# Side-chain changes in a minibinder against a Leptospira CHC2 zinc finger protein

The target was a CHC2 zinc finger domain-containing protein from Leptospira.

Target sequence: MSNRPRPTLDDLKRTVDLVALIRSYGIELKGHGKNFVGRCPFHEDRTPSFIVTPSKNLWHCMGACQTGGSAIDFVMKKEGLRIRDAILKLKKIQNTTSIERKKKQIQAPTPEKE

Starting binder sequence: SLVDRIVKNLEKMDRDKFIKFKVLTALQLFDDGIDPNEISYNLKRATKGYKVMKRTGSKSKLKRELRLIEKRMGKHFMRVMARTAKKVAQ

A model of the two together, with the target as the first chain:
């Protein structure tokens, strides 16, 4: 399967809405400039230390974990999944989101610009 | 020096303030376009020096780490650290 476009690791890392993904696990994220901040889901801290940087599609914990990564890394760590299972889960989530967005655009009064 | 200013203000911080300092420093540097992984690495090094200072009173490791951060990342990184440390320490 080497010659046709498939979602690669890099495509998933770039295109997954990381803020929405993290929020889907029930994690509160508050905007702070171009970034989002919340409490780290991987350790307990009194001070919000978990930063999501949408422009780079990365997260970082500045508290006890002092770790970071992509959406793939987040899912692996949060759910205890191997990389392949995390990728498959993200592909499923991304496919569902794309379908729902297309349905909204079709139903809108001006679904396309001409 | 920027190193001495940073150490002076970090010395005043408890753990929660130090975490706040790291978060605010990182947020500013992310907005400045600096590689988030470089930011995380250097703040982790500073954390090691901070912990030694709080446990032992010795500032030498923290000063050494801050000098290395200045060499790696330049004056802008250090200025953001210095301004943020002053603000948080108040």
């Amino acid at each position: 399967m080497s010659n046709r476009p498939r979602p690669t690791l890099d495509d998933l890392k770039r295109t997954v809405d990381l803020v929405a993904l993290i929020r889907s696990y029930g994690i509160e994220l508050k905007g702070h400039g171009k970034n989002f901040v919340g409490r780290c889901p991987f350790h307990e801290d009194r001070t919000p230390s978990f930063i999501v940087t949408p422009s780079k599609n990365l997260w970082h914990c500045m508290g006890a974990c002092q770790t970071g990564g992509s959406a793939i890394d987040f899912v692996m760590k949060k759910e205890g999944l191997r990389i392949r299972d995390a990728i498959l889960k993200l592909k499923k989530i991304q496919n569902t989101t794309s379908i729902e967005r297309k349905k909204k655009q079709i139903q809108a009064p001006t679904p396309e610009k001409e | 020096s920027l190193v001495d200013r940073i150490v002076k203000n970090l010395e005043k911080m408890d753990r929660d303030k130090f975490i706040k300092f790291k978060v605010l420093t990182a947020l500013q540097l992310f907005d400045d376009g600096i590689d988030p992984n470089e930011i995380s690495y250097n703040l982790k090094r500073a954390t090691k020096g901070y912990k030694v200072m709080k446990r032992t009173g010795s500032k030498s490791k923290l000063k050494r780490e801050l000098r290395l951060i200045e060499k790696r990342m330049g004056k802008h990184f250090m200025r953001v650290m210095a301004r943020t440390a002053k603000k948080v320490a108040q």

All structures and binding effects described here were predicted by computation, and none was measured.

## Helix 2 and its charged contacts

The first mutant was R15K. In the starting design, which was the initial baseline, binder Arg15 formed a salt bridge with target Asp45. The predicted grip on the target neither tightened nor loosened appreciably, so the baseline stayed. Lys15 kept the positive charge but found no steady partner, which suggested that this salt bridge contributed little.

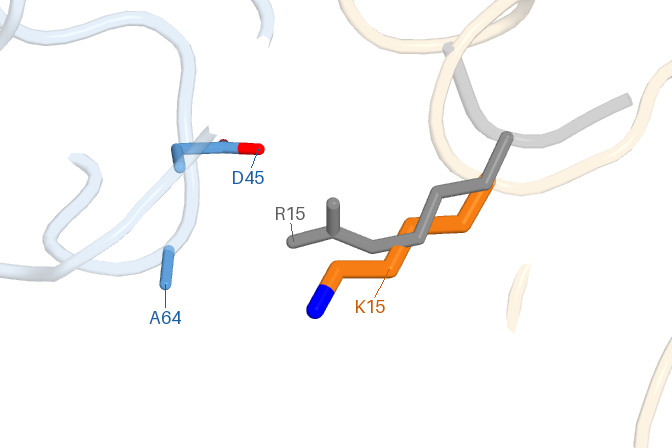
R15K near target Asp45 and Ala64, with the old side chain in gray, the new one in orange and target residues in blue. Here and below, any dashes link polar atoms that lie close in one sampled model; the discussion ignores those that don't recur across predictions.

K22V+L27S changed Lys22, which lay against target Met62 and hydrogen-bonded to its backbone, and Leu27, which touched target His32, Asn35, Val37 and Ile51. Of the two designs, the better predicted binder was the baseline. Val22 still touched Met62 but lost the hydrogen bond, while Ser27 traded packing for hydrogen bonds to His32 and Asn35. Binder Val23 also lost Met62, and binder Lys44 its bond to target Gln66. The new polar contacts probably could not repay these losses, though neither change was tested alone.

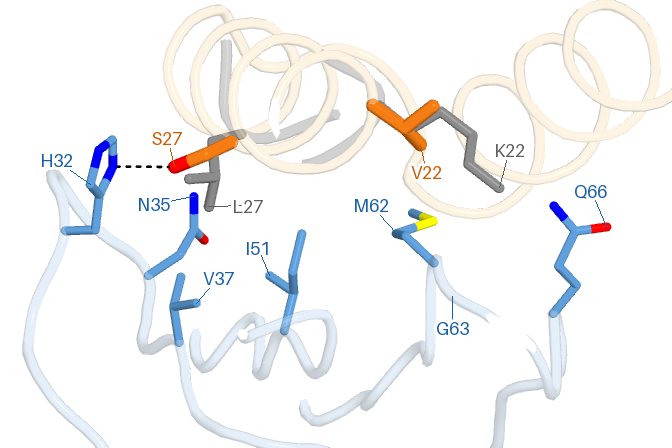
K22V+L27S with target His32, Asn35, Val37, Ile51 and Met62.

D31F replaced an aspartate that hydrogen-bonded to target Asn35. Introduced into the baseline, it produced a large loss in predicted binding. The mutant could not be placed reliably on the target, so there were no contacts to interpret. A bulky ring may simply have been a poor match for this polar spot.

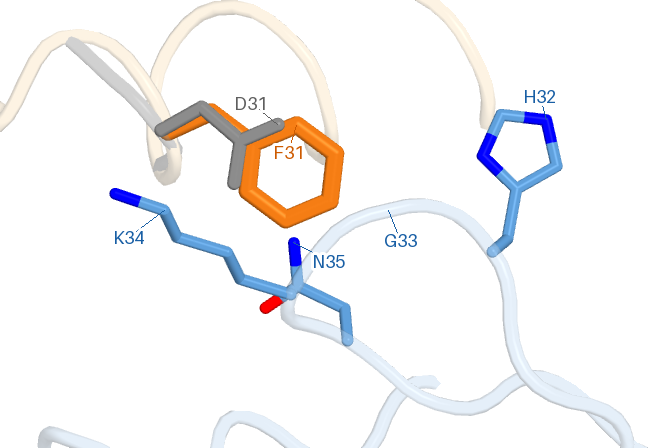
D31F laid onto the earlier design's pose, beside target His32, Gly33, Lys34 and Asn35.

R15H+D16L changed Arg15 and Asp16, the salt-bridge partners of target Asp45 and Arg46 respectively. In predicted binding, the pair underperformed the baseline. His15 had no stable contact, Leu16 only grazed target Thr47, and binder Pro36 lost target Leu58. Since R15K had shed its bridge harmlessly, losing Asp16 was a plausible cause, but no mutant isolated it.

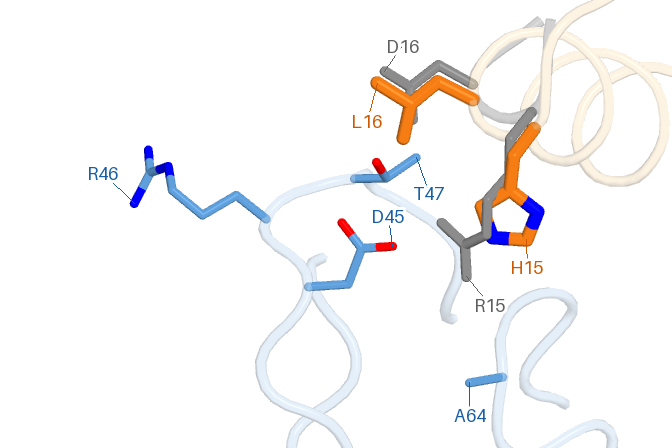
R15H+D16L with target Asp45, Arg46 and Thr47.

K22F put a ring in place of the lysine that touched target Met62 and bonded to its backbone. Predicted binding deteriorated sharply versus the baseline, and no dependable pose emerged. Lysine offers a flexible hydrocarbon stem tipped with a hydrogen-bond donor, and perhaps this site needed both.

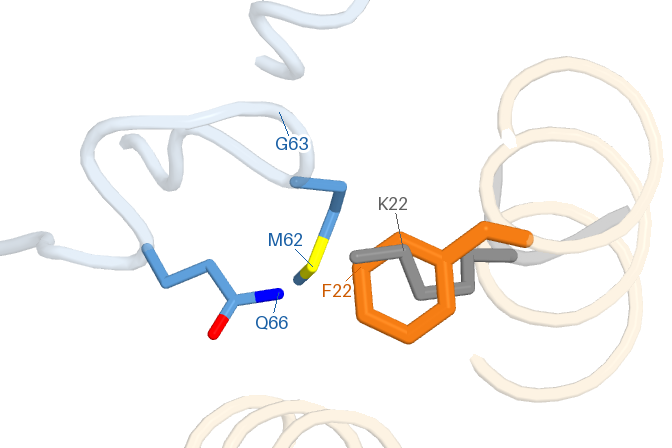
K22F with target Met62, Gly63 and Gln66.

## Helices 2 and 3 around target Ile51, His60 and Met62

S40F+S60K changed Ser40 in helix 3, which only brushed target His60, and Ser60 in helix 4, which had no regular target contact. The modelled complex suggested that the pair tightened binding, and it became the baseline. Phe40 settled against target His60, Met62, Gln66 and Thr67, while binder Lys60 stayed unengaged. Binder Pro36 exchanged target Leu58 for Thr53, and binder Ala26 lost its packing with Met62. The likeliest explanation was that the ring covered surface serine could not reach, although the two changes were never separated.

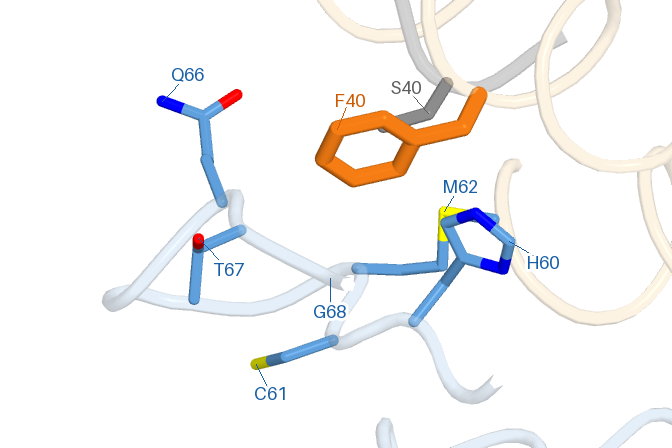
S40F with target His60, Met62, Gln66 and Thr67.

L27V shortened the leucine lying on target His32, Asn35, Val37 and Ile51. The computed grip tightened, and the change was carried forward. Val27 kept all those partners except Val37, which binder Val23 picked up. Binder Phe30 gained target Lys56 and binder Asp31 gained target Lys34, while binder Thr47 lost target Gln66. A smaller side chain that was still hydrophobic, unlike the earlier serine, may have let the helix seat better.

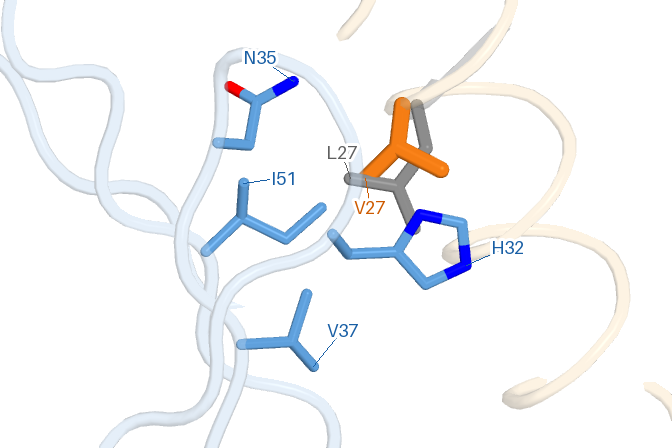
L27V with target His32, Asn35, Val37 and Ile51.

A26F enlarged an alanine that scarcely reached target Ile51 and Met62. Between mutant and baseline, the better predicted binder was the mutant, which became the new baseline. Phe26 packed against target Ile51, His60 and Met62, and binder Asp16 no longer sat close to the like-charged target Asp45. The ring probably filled spare room on the patch that binder Phe40 also covered.

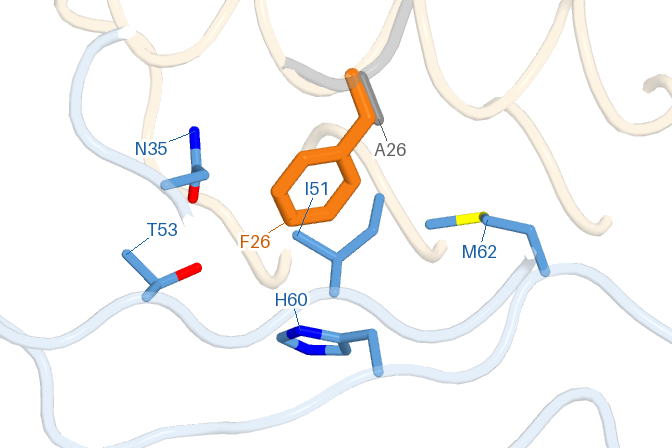
A26F with target Asn35, Ile51, Thr53, His60 and Met62.

## Contacts near target Lys56, Thr47 and Gln66

P36H replaced a helix 3 proline resting on target Lys56. Added to the baseline, it produced no net change in predicted binding and was not kept. His36 reached target Lys56, Leu58 and His60, but binder Asp16, Asn37 and Lys44 lost hydrogen bonds to the target. The extra packing and the lost bonds may have cancelled out.

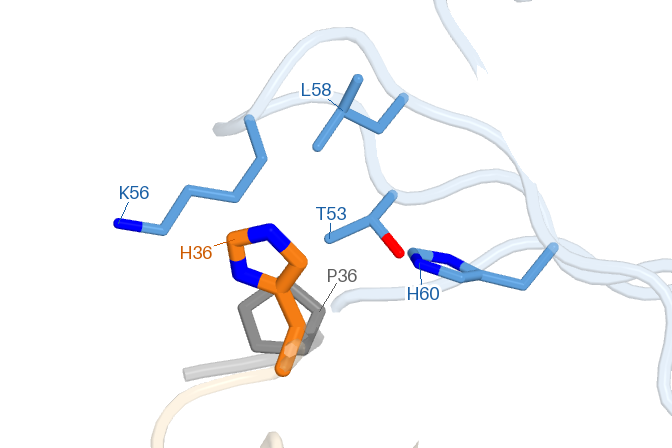
P36H with target Thr53, Lys56, Leu58 and His60.

K20L+T47L changed binder Lys20, which skimmed target Thr47, and the binder's own Thr47, which in this baseline again touched target Gln66. The mutant roughly matched the baseline in computed binding, so the baseline stood. Each leucine repeated its predecessor's contact, while binder Lys44 stopped packing against Gln66. Extra hydrophobicity apparently bought nothing without new surface to cover.

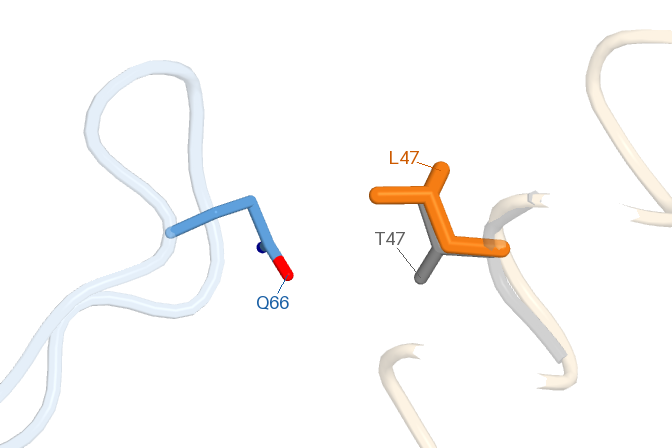
The binder's T47L change beside target Gln66.

## The middle of helix 2

V23A trimmed a valine nestled among target Val37, Ser49, Ile51 and Met62. Predicted binding deteriorated relative to the baseline. Ala23 made only glancing contact with target Pro48, Ile51 and Met62, so the missing methyl groups probably left a gap in a largely hydrophobic site.

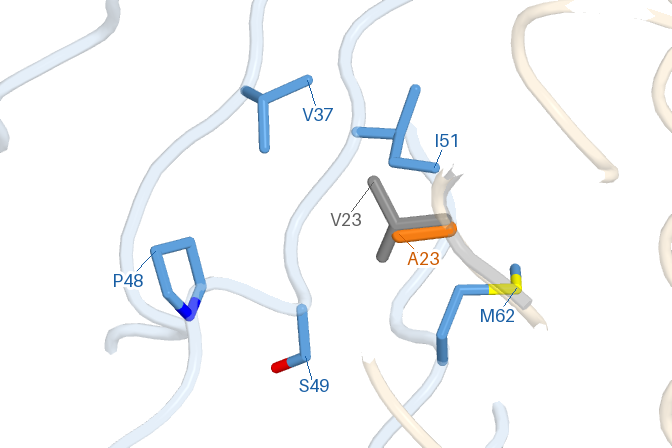
V23A with target Val37, Pro48, Ser49, Ile51 and Met62.

V23P replaced the same valine, with the same partners, by proline. The modelled complex suggested much looser binding, and Val23 stayed. Pro23 retained only target Ile51. Further along the helix, binder Arg15 lost its salt bridge, Asp16 its bond to target Thr47, and Ile19 its contact with target Ser49. Proline lacks the backbone NH that helical hydrogen bonding requires, so a distorted helix could explain why the damage spread further than with alanine.

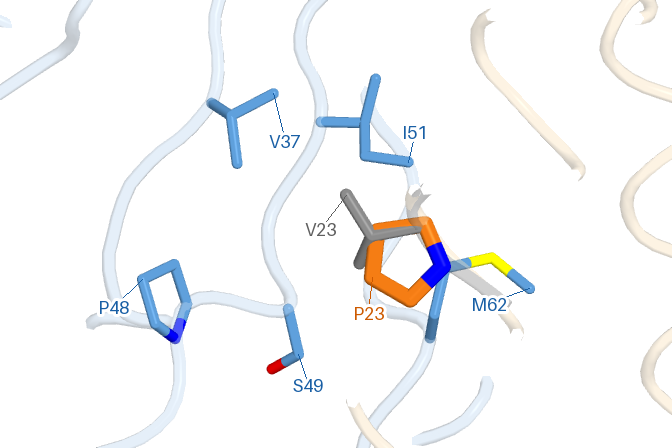
V23P with target Val37, Pro48, Ser49, Ile51 and Met62.

## Along the binding faces of both helices

K44S shortened a lysine that lay along target Gln66 and hydrogen-bonded to its backbone. The predicted grip was essentially no tighter or looser, and the change was not adopted. Ser44 made no lasting contact, and binder Asp16 came close to target Asp45 again. The lysine's interactions appeared to be dispensable.

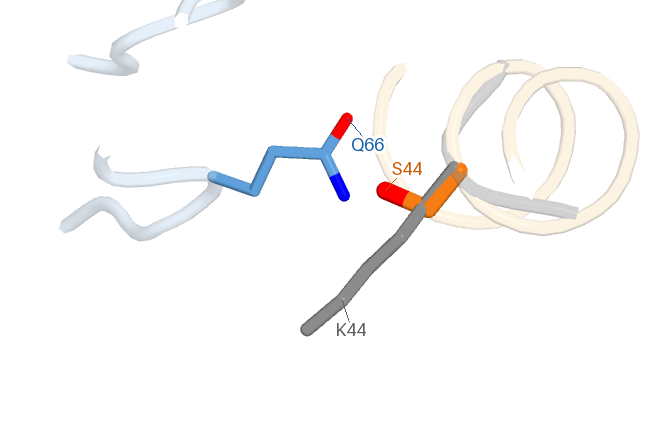
K44S beside target Gln66.

K20E reversed the charge of the lysine that lightly touched target Thr47. Of mutant and baseline, neither was the clearly better predicted binder, so Lys20 remained. Glu20 touched that threonine just as lightly. Together with the earlier leucine, this suggested a position too peripheral for its chemistry to matter much.

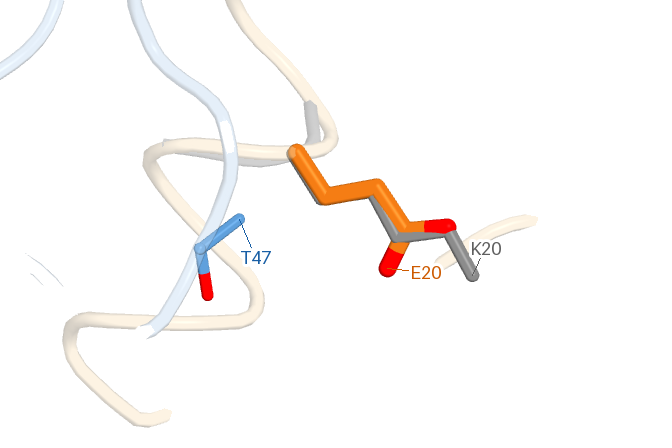
K20E beside target Thr47.

V27I+F30T changed Val27, by now touching target His32 and Asn35, and Phe30, which lay on target Lys34, Thr53 and Lys56. Introduced together, they produced no net change in computed binding and were left out. Ile27 added target Val37 as binder Val23 lost it, and Thr30 touched Asn35 instead of the ring's partners. Binder Pro36 took up Thr53. The contacts seemed mostly redistributed, though a gain at one position could have hidden a loss at the other.

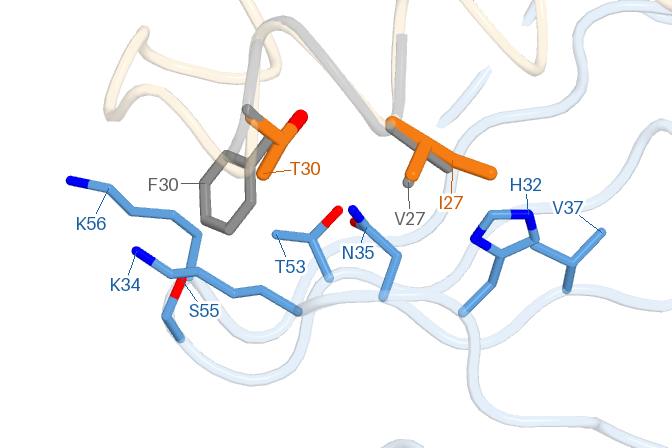
V27I+F30T with target His32, Lys34, Asn35, Val37, Thr53 and Lys56.

N37D put a charge where an asparagine hydrogen-bonded to target His60. In the predictions it about matched the baseline, which was retained. Asp37 also bonded to His60, presumably because either side chain can offer an oxygen as acceptor.

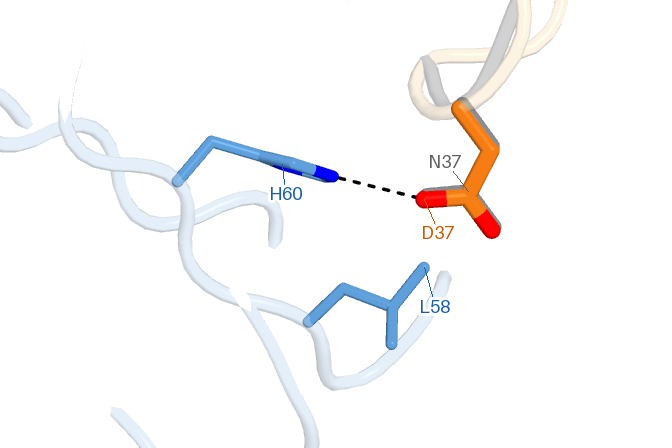
N37D with target Leu58 and His60.

I19W+F26L changed Ile19, which sat on target Thr47 and Ser49, and Phe26, which covered target Ile51, His60 and Met62. Predicted binding fell far below the baseline's, and the mutant had no trustworthy placement on the target. Tryptophan may have crowded its site and leucine may have underfilled the other, but without reliable contacts or single mutants the cause remained open.

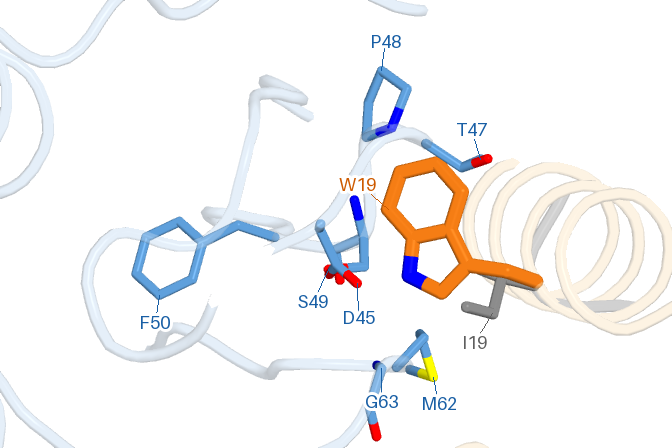
I19W laid onto the earlier design's pose, near target Thr47, Pro48, Ser49 and Met62.

## The interface as a whole

The best design carried L27V+A26F+S40F+S60K. It had a confidently modelled interface and was predicted to bind far better than the start.

Final binder sequence: SLVDRIVKNLEKMDRDKFIKFKVLTFVQLFDDGIDPNEIFYNLKRATKGYKVMKRTGSKKKLKRELRLIEKRMGKHFMRVMARTAKKVAQ

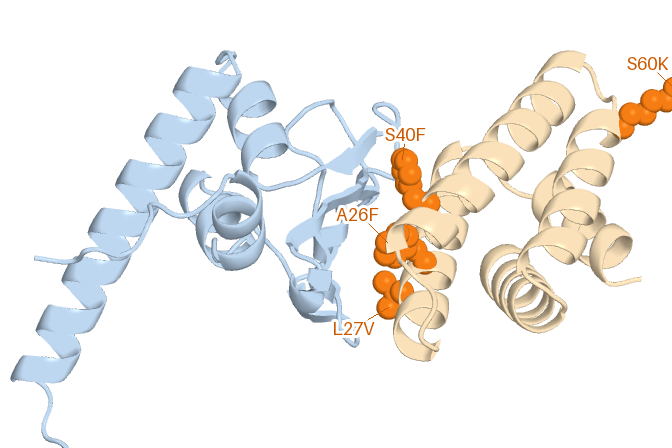
The final complex, with the target in pale blue, the binder in pale orange and the side chains that differ from the start as orange spheres.

The predictions favored a binder that covered target Val37, Ile51, His60 and Met62 with well-fitted hydrophobic side chains. On the binder, that meant valine at 23, an aromatic ring at 26 and probably at 40, and a compact, branched residue at 27. Around this core they favored keeping Lys22 and Asp31, which in the final model bonded to the backbones of target Met62 and Lys34, and less certainly Asp16 and Ile19. Binder positions 15, 20, 36, 37 and 44 tolerated the replacements tried, as did 30 and 47 within double mutants, so a visible contact was not always an important one.

The changes to avoid, according to the predictions, were alanine or proline at 23 and phenylalanine at 22 or 31, along with the pairs K22V+L27S, R15H+D16L and I19W+F26L. Large rings were favored where a small residue had left target surface within reach, and disfavored where they displaced those charged, hydrogen-bonding side chains.